# Sequence determinants of a minibinder for an eCIS core domain-containing protein

The target is the eCIS core domain-containing protein from Hahellaceae, possibly a single domain of it: MVYSLDARRHCTPVQASFLGGPMTVRLLRPGRPLPEEVKTTLAPYIAEIDLQRARTHIGIPWYVYGKPCAFTFGHHIYFAPGRYDPESPNGIALIAHELKHVQQFREDGRAGMSANYLYQYAKGRMRRKGHYAAYLDIAYEEAARSLQARVAADLIS

The binder is a minibinder of 67 residues, which starts as: EEIIAIVVALLFAAADDDDDYSAIAFNLALYFLPKLIDNGGDPEAARRVRREVREFLREVRERRRRR

Predicted complex (target, then binder):
């Protein structure tokens, strides 16, 4: 559900620019569990149930508009090609960002999180903010960015 | 407000089946919601957006049937 945007690097989401085609079959795969090393590294930050449940995928689903680095809905995390990097501090921090959304989905439910997210986004847009500014003001995204920054700082130091 | 309520109702109607439908409906809302807001209650624009949403949802159902 929730996007991760990185203004310093362009993301090139190949799947998102093609509405339709055979990509649908690939997007129905169950995904892969997180590597054990990533789970160990993120254990201080993320509840074990979310670490164990998460499923990663390469490729942004065809129905996702825009050029996000990653997209999460429920317990499924989708990365743009080249953006899944479980061995670098910034790559692990991005995974933590998306795992925060997995937790938020579990806590608020799919419908609850979707409605709250859309409400906050629409409120920002109705106050005439651009897309990025409205996105930044969403509480779910603020929490995920805060965790991402903390994980990155801890791993780099 | 009415626009948001319509989008949320469409999300729940489309999300009755599985996680993929819920994710698709959410992304539709995220894409079309700013278009509805920017056109500020223009009924012609709202009808165009609703038509596009219905066509998109029909495509989704066709793909699901082929599964």
């Amino acid at each position: 559900m929730v996007y991760s945007l990185d203004a310093r690097r362009h993301c090139t989401p190949v799947q998102a620019s093609f509405l339709g085609g055979p990509m649908t079959v690939r997007l129905l795969r169950p995904g892969r569990p997180l590597p054990e090393e990533v789970k160990t590294t993120l254990a201080p930050y993320i509840a074990e149930i979310d670490l164990q449940r998460a499923r990663t995928h390469i490729g942004i689903p065809w129905y996702v508009y825009g050029k996000p680095c990653a997209f999460t809905f429920g317990h499924h995390i989708y990365f743009a090609p080249g953006r899944y990097d479980p061995e670098s501090p910034n790559g692990i921090a991005l995974i933590a960002h998306e795992l925060k959304h997995v937790q938020q989905f579990r806590e608020d439910g799919r419908a609850g999180m979707s409605a709250n997210y859309l409400y906050q986004y629409a409120k920002g847009r109705m106050r005439r903010k651009g897309h990025y500014a409205a996105y930044l003001d969403i509480a779910y995204e603020e929490a995920a960015r805060s965790l991402q920054a903390r994980v990155a700082a801890d791993l780099i130091s | 407000e009415e626009i948001i309520a319509i989008v949320v109702a469409l999300l729940f109607a489309a999300a009755d089946d599985d996680d993929d439908y819920s994710a698709i409906a959410f992304n539709l809302a995220l894409y079309f919601l700013p278009k509805l807001i920017d056109n500020g209650g223009d009924p012609e624009a709202a009808r165009r957006v609703r038509r596009e949403v219905r066509e998109f949802l029909r495509e989704v159902r066709e793909r699901r049937r082929r599964r």

The target surface considered here combines helices (including R110, S114, L118, Y121 and R125), strands (F71, F73, Y78) and loops (R26, Y63, Y65). It is largely nonpolar and aromatic, with positive charge at R26, R110 and R125. The binder has three helices, and the model finds no reliable placement for the starting sequence. All structures and outcomes below are computed by a structure prediction model and remain untested by experiment.

## D20→G + S22→R

This mutant is expected to reduce affinity, so the starting sequence remains the parent sequence. Both positions lie in binder helix 2. Neither sequence has a dependable pose, so contacts cannot explain the result. Glycine's flexibility, which suits helices poorly, may contribute.

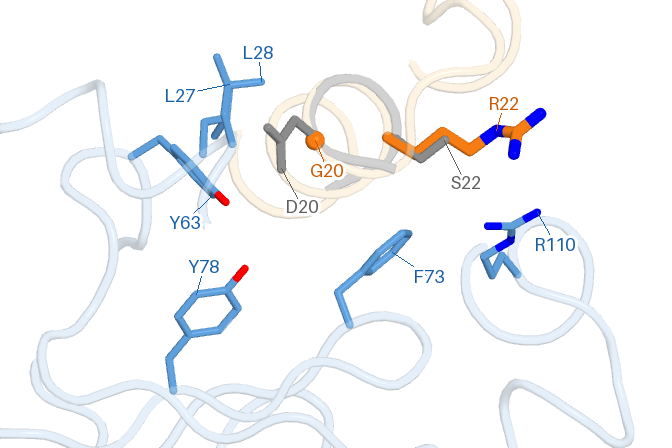
Close-up of D20→G + S22→R near target residues Y63, F73 and R110, with the old side chains gray, the new ones orange and the target blue. In every panel, a dashed line is a polar contact in that particular model; only those that persist from model to model count as bonds in the text.

## I24→A + R63→Y

No clear change in affinity is expected, and the parent sequence stands. The pair trims a nonpolar side chain in helix 2 and replaces a charge in helix 3 with an aromatic ring. With no trustworthy pose before or after, the contacts offer no explanation.

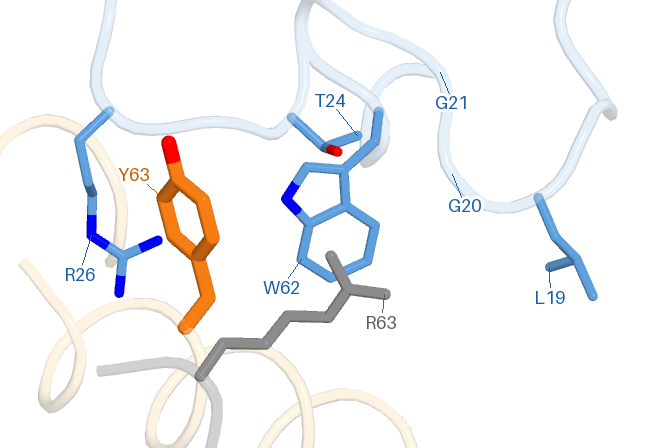
Close-up of R63→Y near target residues R26 and W62.

## D19→E + D20→E

The double mutant is expected to enhance affinity and becomes the parent sequence. At the start of helix 2, E19 now rests against target F73 and R110, while E20 lightly meets Y63. Glutamate keeps aspartate's negative charge on a longer side chain, which may help it reach positively charged R110. The two substitutions are not separated.

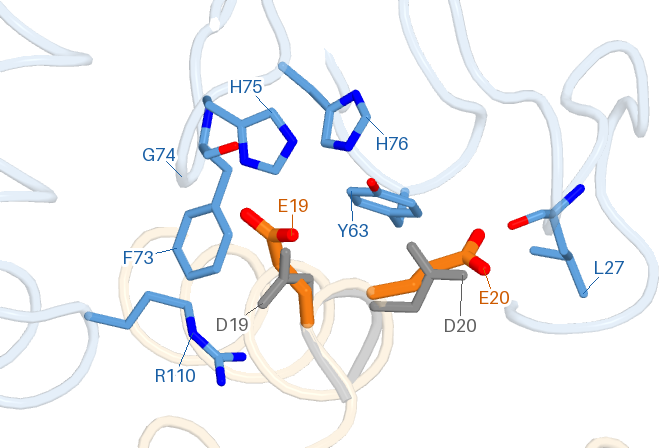
Close-up of D19→E + D20→E near target residues Y63, F73 and R110.

## L33→M + R63→W

Affinity is expected to stay about level, and the parent sequence is retained. In helix 2, L33 only grazes target L118 and A122, whereas M33 sits firmly against both. In helix 3, R63 loses its slight contact with M23, and W63 finds no stable partner. Since leucine and methionine are both nonpolar, the exchange at 33 may simply preserve the character of the contact.

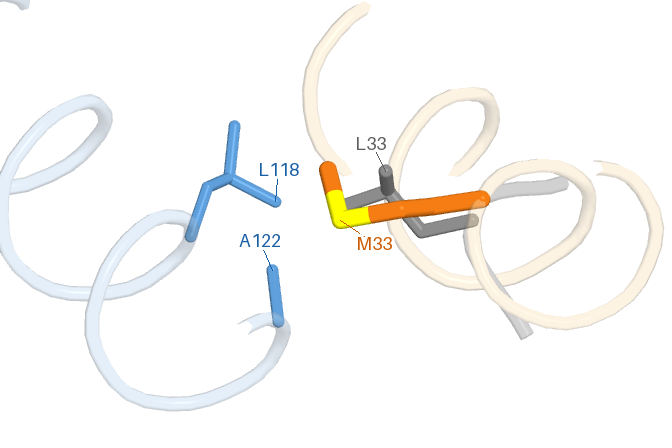
Close-up of L33→M near target residues L118 and A122.

## A29→K + I37→V + F56→Y

This triple mutant is expected to reduce affinity, leaving the parent sequence in place. In the parent, A29 lies against target L118, I37 against A122, R125 and M126, and F56 against W62. The mutant has no reliable pose. Lysine would bring a charge beside nonpolar L118, a plausible contributor, but the three substitutions cannot be told apart.

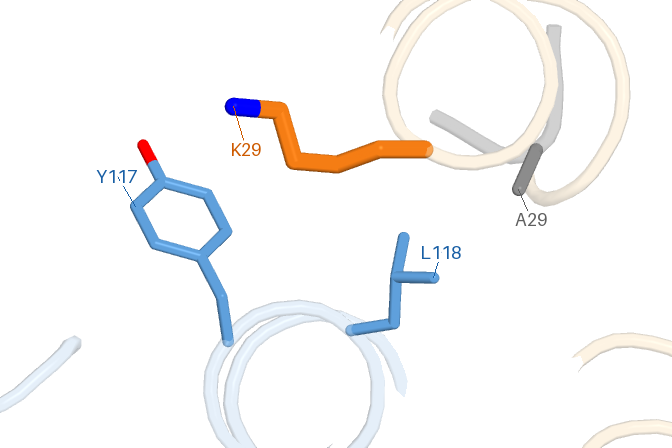
Close-up of A29→K near target residues Y117 and L118, with the mutant laid onto the earlier design's pose.

## Y31→F + E59→R

Little change in affinity is expected, and the parent sequence is kept. Y31, in helix 2, has no lasting contact, while F31 lies against target A16, F18 and Y65. E20 also gains contact with L28. Position 59, in helix 3, stays free of the target with either residue. The added contacts do not explain why affinity is expected to hold level.

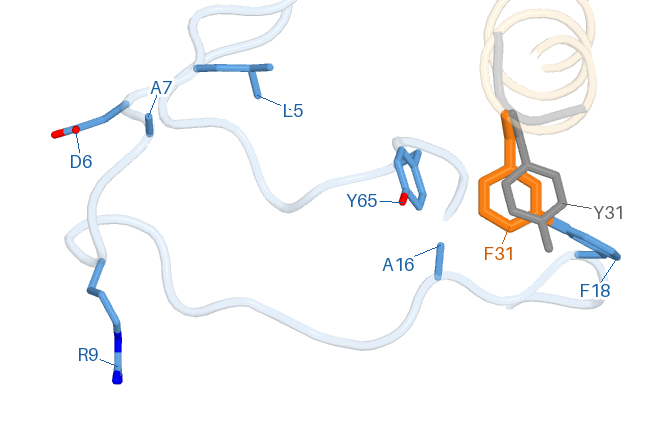
Close-up of Y31→F near target residues A16, F18 and Y65.

## A14→Y + R67→Y

The predicted affinity is essentially unchanged, and the parent sequence stays. At the end of helix 1, A14 touches target R110 and S114 lightly; Y14 has no stable contact. At the C-terminus, Y67 settles against R26, and E20 gains L28, but the hydrogen bond from the D16 backbone to R110 disappears. These gains and losses may offset one another.

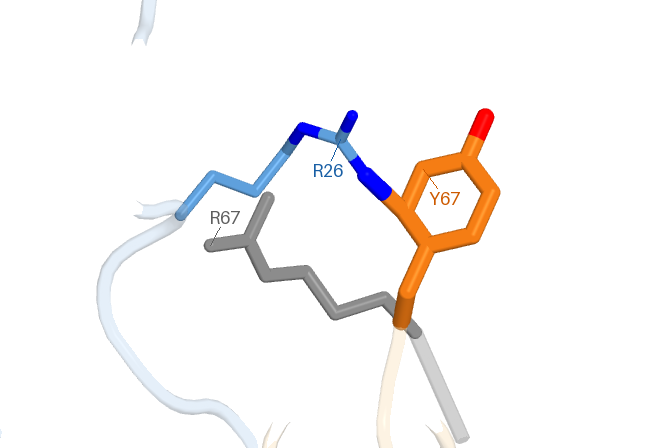
Close-up of R67→Y near target residue R26, with the old binder laid onto the new pose.

## F56→H + E59→R

No clear effect on affinity is expected, and the parent sequence is unchanged. In helix 3, F56 lies against target W62, but H56 makes no steady contact. Neither residue at 59 engages the target. The pose shifts, bringing binder L28 against Y65. The F56 contact may therefore matter little to the prediction.

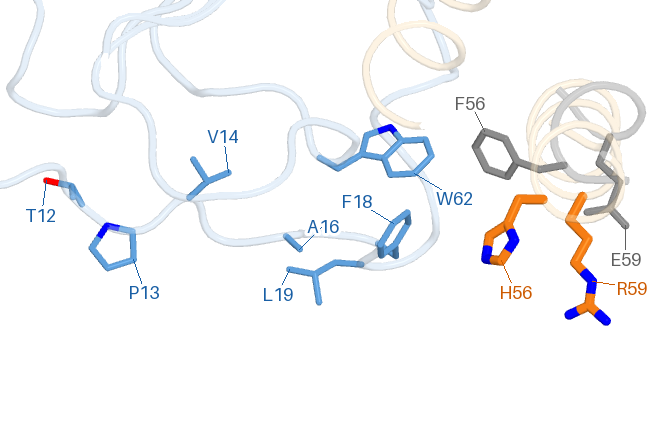
Close-up of F56→H + E59→R near target residues F18, L19 and W62.

## F26→Y + V60→F + R67→I

This mutant is expected to reduce affinity, so the parent sequence is retained. In helix 2, F26 sits against target F73, S114, Y117 and L118. V60 and R67 have no stable contacts. The mutant's pose is unreliable; tyrosine's added hydroxyl may suit this mostly nonpolar pocket less well, though the other substitutions could also contribute.

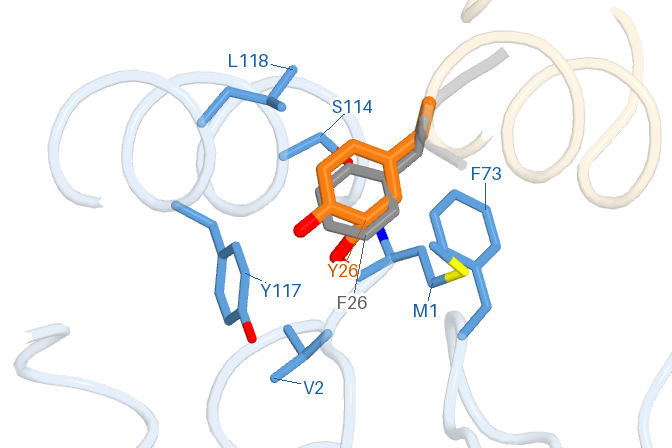
Close-up of F26→Y near target residues F73, S114, Y117 and L118.

## P34→V + F56→R

The pair is expected to enhance affinity and becomes the parent sequence. In helix 2, P34 contacts target Y121 and R125, whereas V34 contacts Y65 and Y121. R56 gives up the contact with W62. The pose shifts: E19 exchanges F73 for a salt bridge with R110, L33 gains Y121, and I37 loses A122 and M126. Valine may help because proline fits poorly within a helix, but its effect is not isolated.

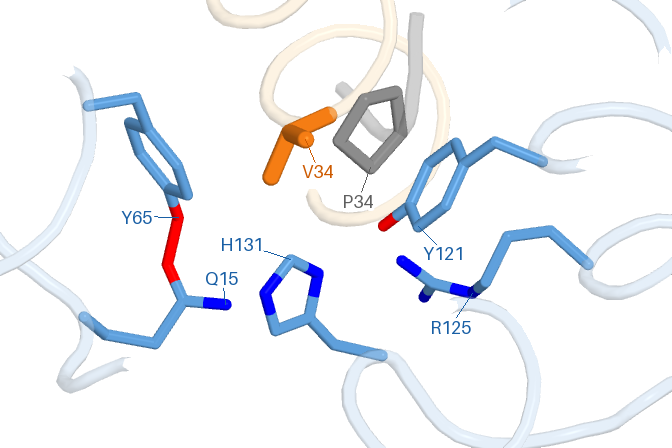
Close-up of P34→V near target residues Y65, Y121 and R125.

## D18→Y + E20→A + N27→F

This triple mutant is expected to reduce affinity strongly, and the parent sequence remains. D18, in the loop before helix 2, lightly touches target R110. E20 brushes L27, and N27 lies against Y63, V64 and F71. No dependable pose survives. Losing two negative charges, one of them beside R110, may contribute, although N27→F is equally present.

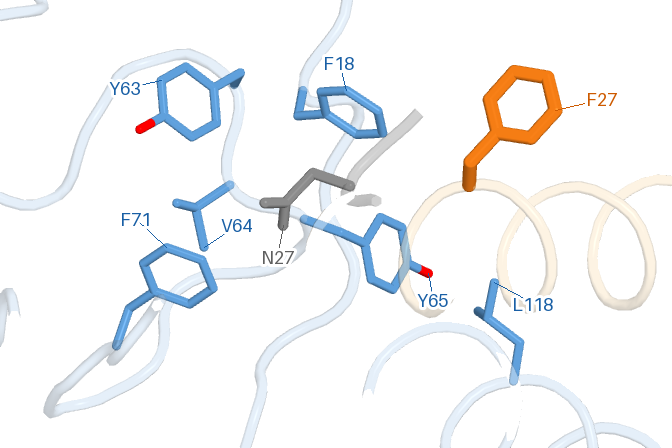
Close-up of N27→F near target residues Y63, V64 and F71, with the mutant laid onto the earlier design's pose.

## D17→S + E59→A

Affinity is expected to fall, and the parent sequence is kept. The backbone at 17 still hydrogen-bonds to target R110, but the D16 backbone bond and the E19 salt bridge to R110 are both lost. E19 contacts F73 instead. Position 59 touches nothing in either case. Removing the acid at 17 may weaken the attraction to R110.

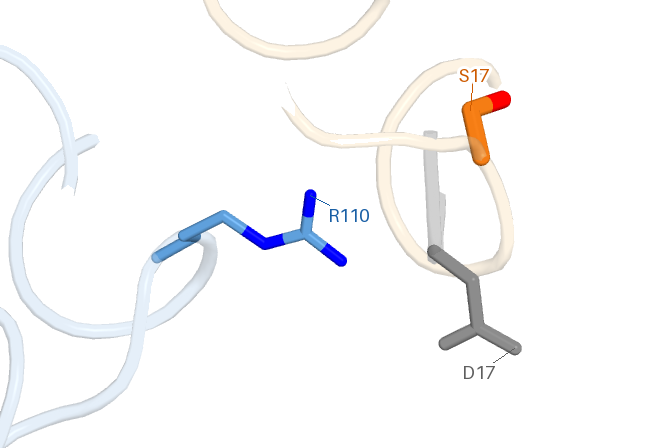
Close-up of D17→S near target residue R110.

## A23→M + L30→F + I37→F

The triple mutant is expected to enhance affinity and becomes the parent sequence. All three positions are in helix 2. A23 meets target Y63 and F73; M23 meets F71, F73 and Y78. F30 keeps L30's contacts with Y65, L118 and Y121 and adds Y3, Y117 and H131. F37 holds R125 and adds A122 and M126. Elsewhere, L11 gains S114, E52 gains L19, and the R56 side chain bonds to the backbone of G21, while E19 loses its salt bridge with R110. Larger nonpolar side chains probably cover this surface better, though their shares are unknown.

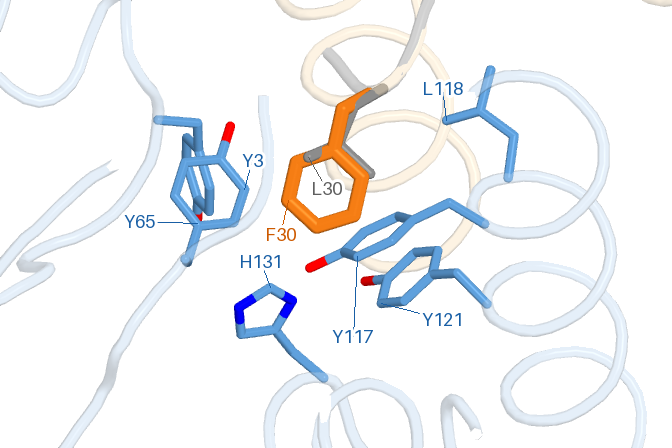
Close-up of L30→F near target residues Y65, Y117, L118, Y121 and H131.

## D17→Q + N27→Q + F30→W

This mutant is expected to reduce affinity, so the parent sequence stands. Q17 merely brushes target R110, and the backbone hydrogen bonds from 17 and D16 are gone. Q27 keeps Y63, V64 and F71 but exchanges a hydrogen bond with Y3 for one to the backbone of Y65. W30 loses only Y3. A29 loses L118 and Y31 loses F18, while K35 gains Y65, and V60 and R63 gain W62. The weaker hold on R110, with one acid fewer, may outweigh these gains.

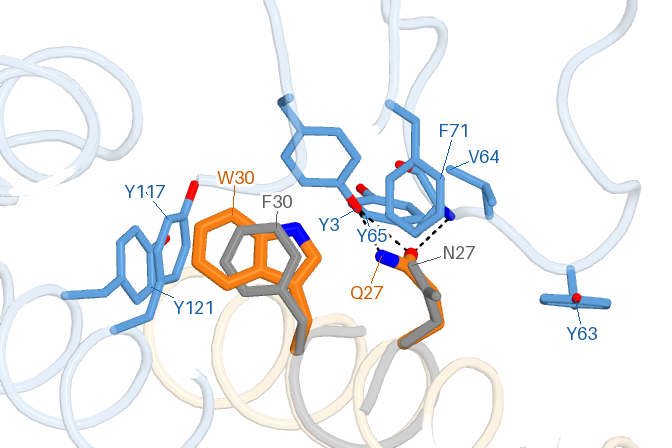
Close-up of F30→W + N27→Q near target residues Y3, Y63, Y65 and Y121.

## I24→M + E59→A + R66→S

Affinity is expected to improve, and this mutant becomes the parent sequence. M24, in helix 2, stays against target Y63, as I24 does. In helix 3, A59 gives up E59's contact with M23, and position 66 remains unengaged. L11 loses S114, Y31 loses F18, and R56 loses a hydrogen bond to the backbone of L19. The contacts do not explain the improvement.

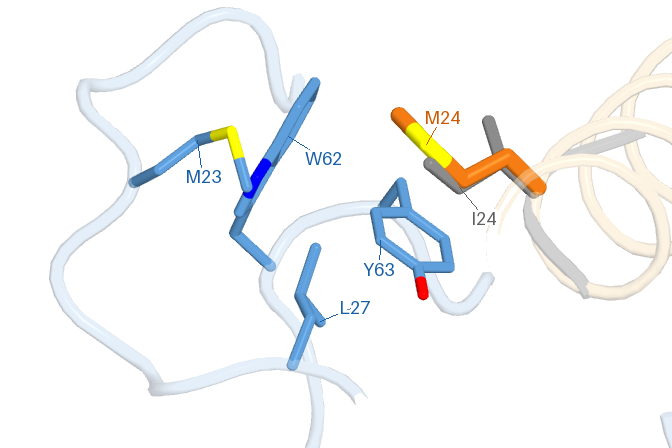
Close-up of I24→M near target residues M23, L27 and Y63.

## A14→L + S22→Q + K35→E

A strong reduction in affinity is expected, and the parent sequence is retained. L14 sits against target A111 and S114, more firmly than A14 meets R110 and S114. Q22 preserves S22's contact with F73 and hydrogen bond to R110, and position 35 stays clear of the target. E19 gains F73 and R110, and L33 gains A122. L11 loses A115, and the D16 and D17 backbone bonds to R110 vanish. Those losses may contribute, but the contacts do not account for so large a drop.

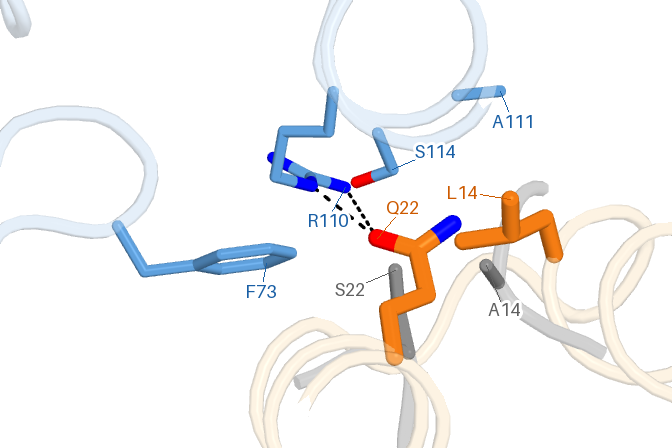
Close-up of S22→Q + A14→L near target residues F73, R110, A111 and S114.

## A14→L + R63→Y

This pair is expected to enhance affinity and becomes the parent sequence. L14 contacts target S114. In helix 3, R63 lies against M23, while Y63 hydrogen-bonds to R26. E19 gains F73 and R110, L33 gains A122, L11 loses A115, and the D17 backbone bond to R110 is lost. Replacing a positive charge near R26 with a neutral, polar ring may help in this background; the pair does not isolate it.

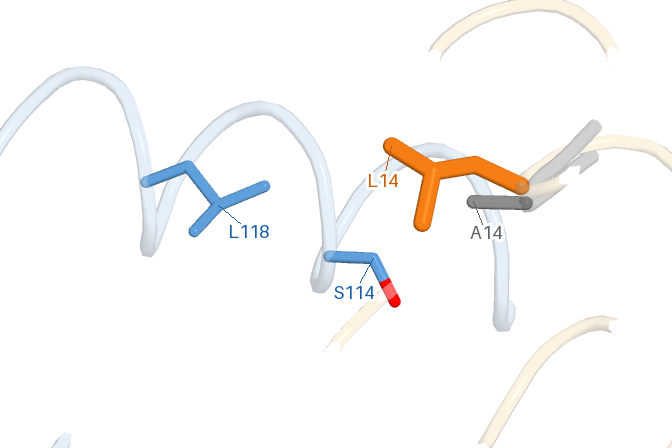
Close-up of A14→L near target residues S114 and L118.

## S22→Q + R51→E + Y63→L

No clear change in affinity is expected, and the parent sequence stays. Q22 retains the contacts with target F73 and R110, including the hydrogen bond to R110. Position 51 is unengaged throughout. L63 exchanges the hydrogen bond with R26 for contacts with M23 and V25. E19 gains L28, R67 gains V25 and a bond to the backbone of R26, and the D16 backbone bond to R110 is lost. Gains and losses may balance.

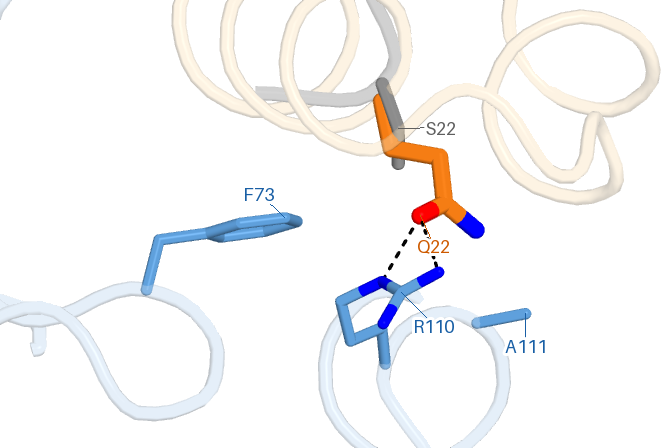
Close-up of S22→Q near target residues F73, R110 and A111.

## The final sequence

The overall best is the parent sequence formed by A14→L + R63→Y: EEIIAIVVALLFALADDDEEYSMMAFNLAFYFLVKLFDNGGDPEAARRVRREVRERLRAVREYRRSR

It is expected to bind far more strongly than the starting sequence, and its modelled interface is confident.

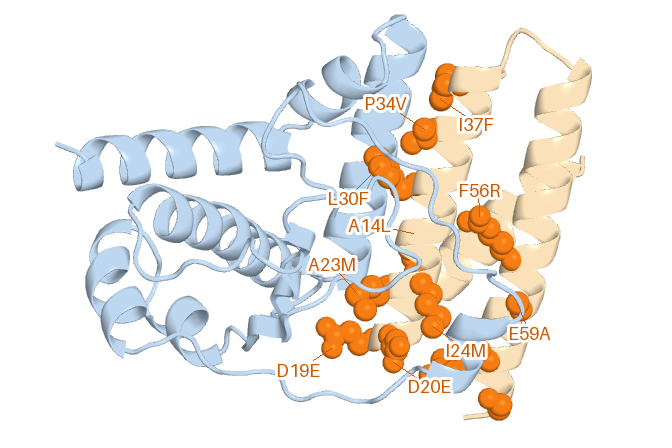
The whole final complex, with the target pale blue, the binder pale orange and the side chains that differ from the start shown as orange spheres.

## What this target wants from a binder

The predictions favor a binder whose helix 2 carries most of the interface. Nonpolar side chains suit its central face: methionine at 23, phenylalanine at 26, 30 and 37, leucine at 33 and valine at 34. Together they cover target F71, F73, Y117, L118, Y121 and M126. Small A29 fits beside L118, and N27 serves well near Y63 and F71.

Around target R110, the predictions favor keeping the acids at 17 and 18 and glutamate at 19, with a small polar residue at 22. D38 forms a modelled salt bridge with R125. Near R26, tyrosine at 63 appears in the best sequence, although other backgrounds show no clear benefit from losing the arginine. R67 still places like charge close to R26, yet neither replacement tried there comes with an expected gain.

The patterns to avoid are lysine at 29, tyrosine at 26 and loss of the acids near R110. Each appears only in combinations, so these cautions are provisional. Added contacts alone are also a poor guide: several mutants gain them without any expected gain in affinity.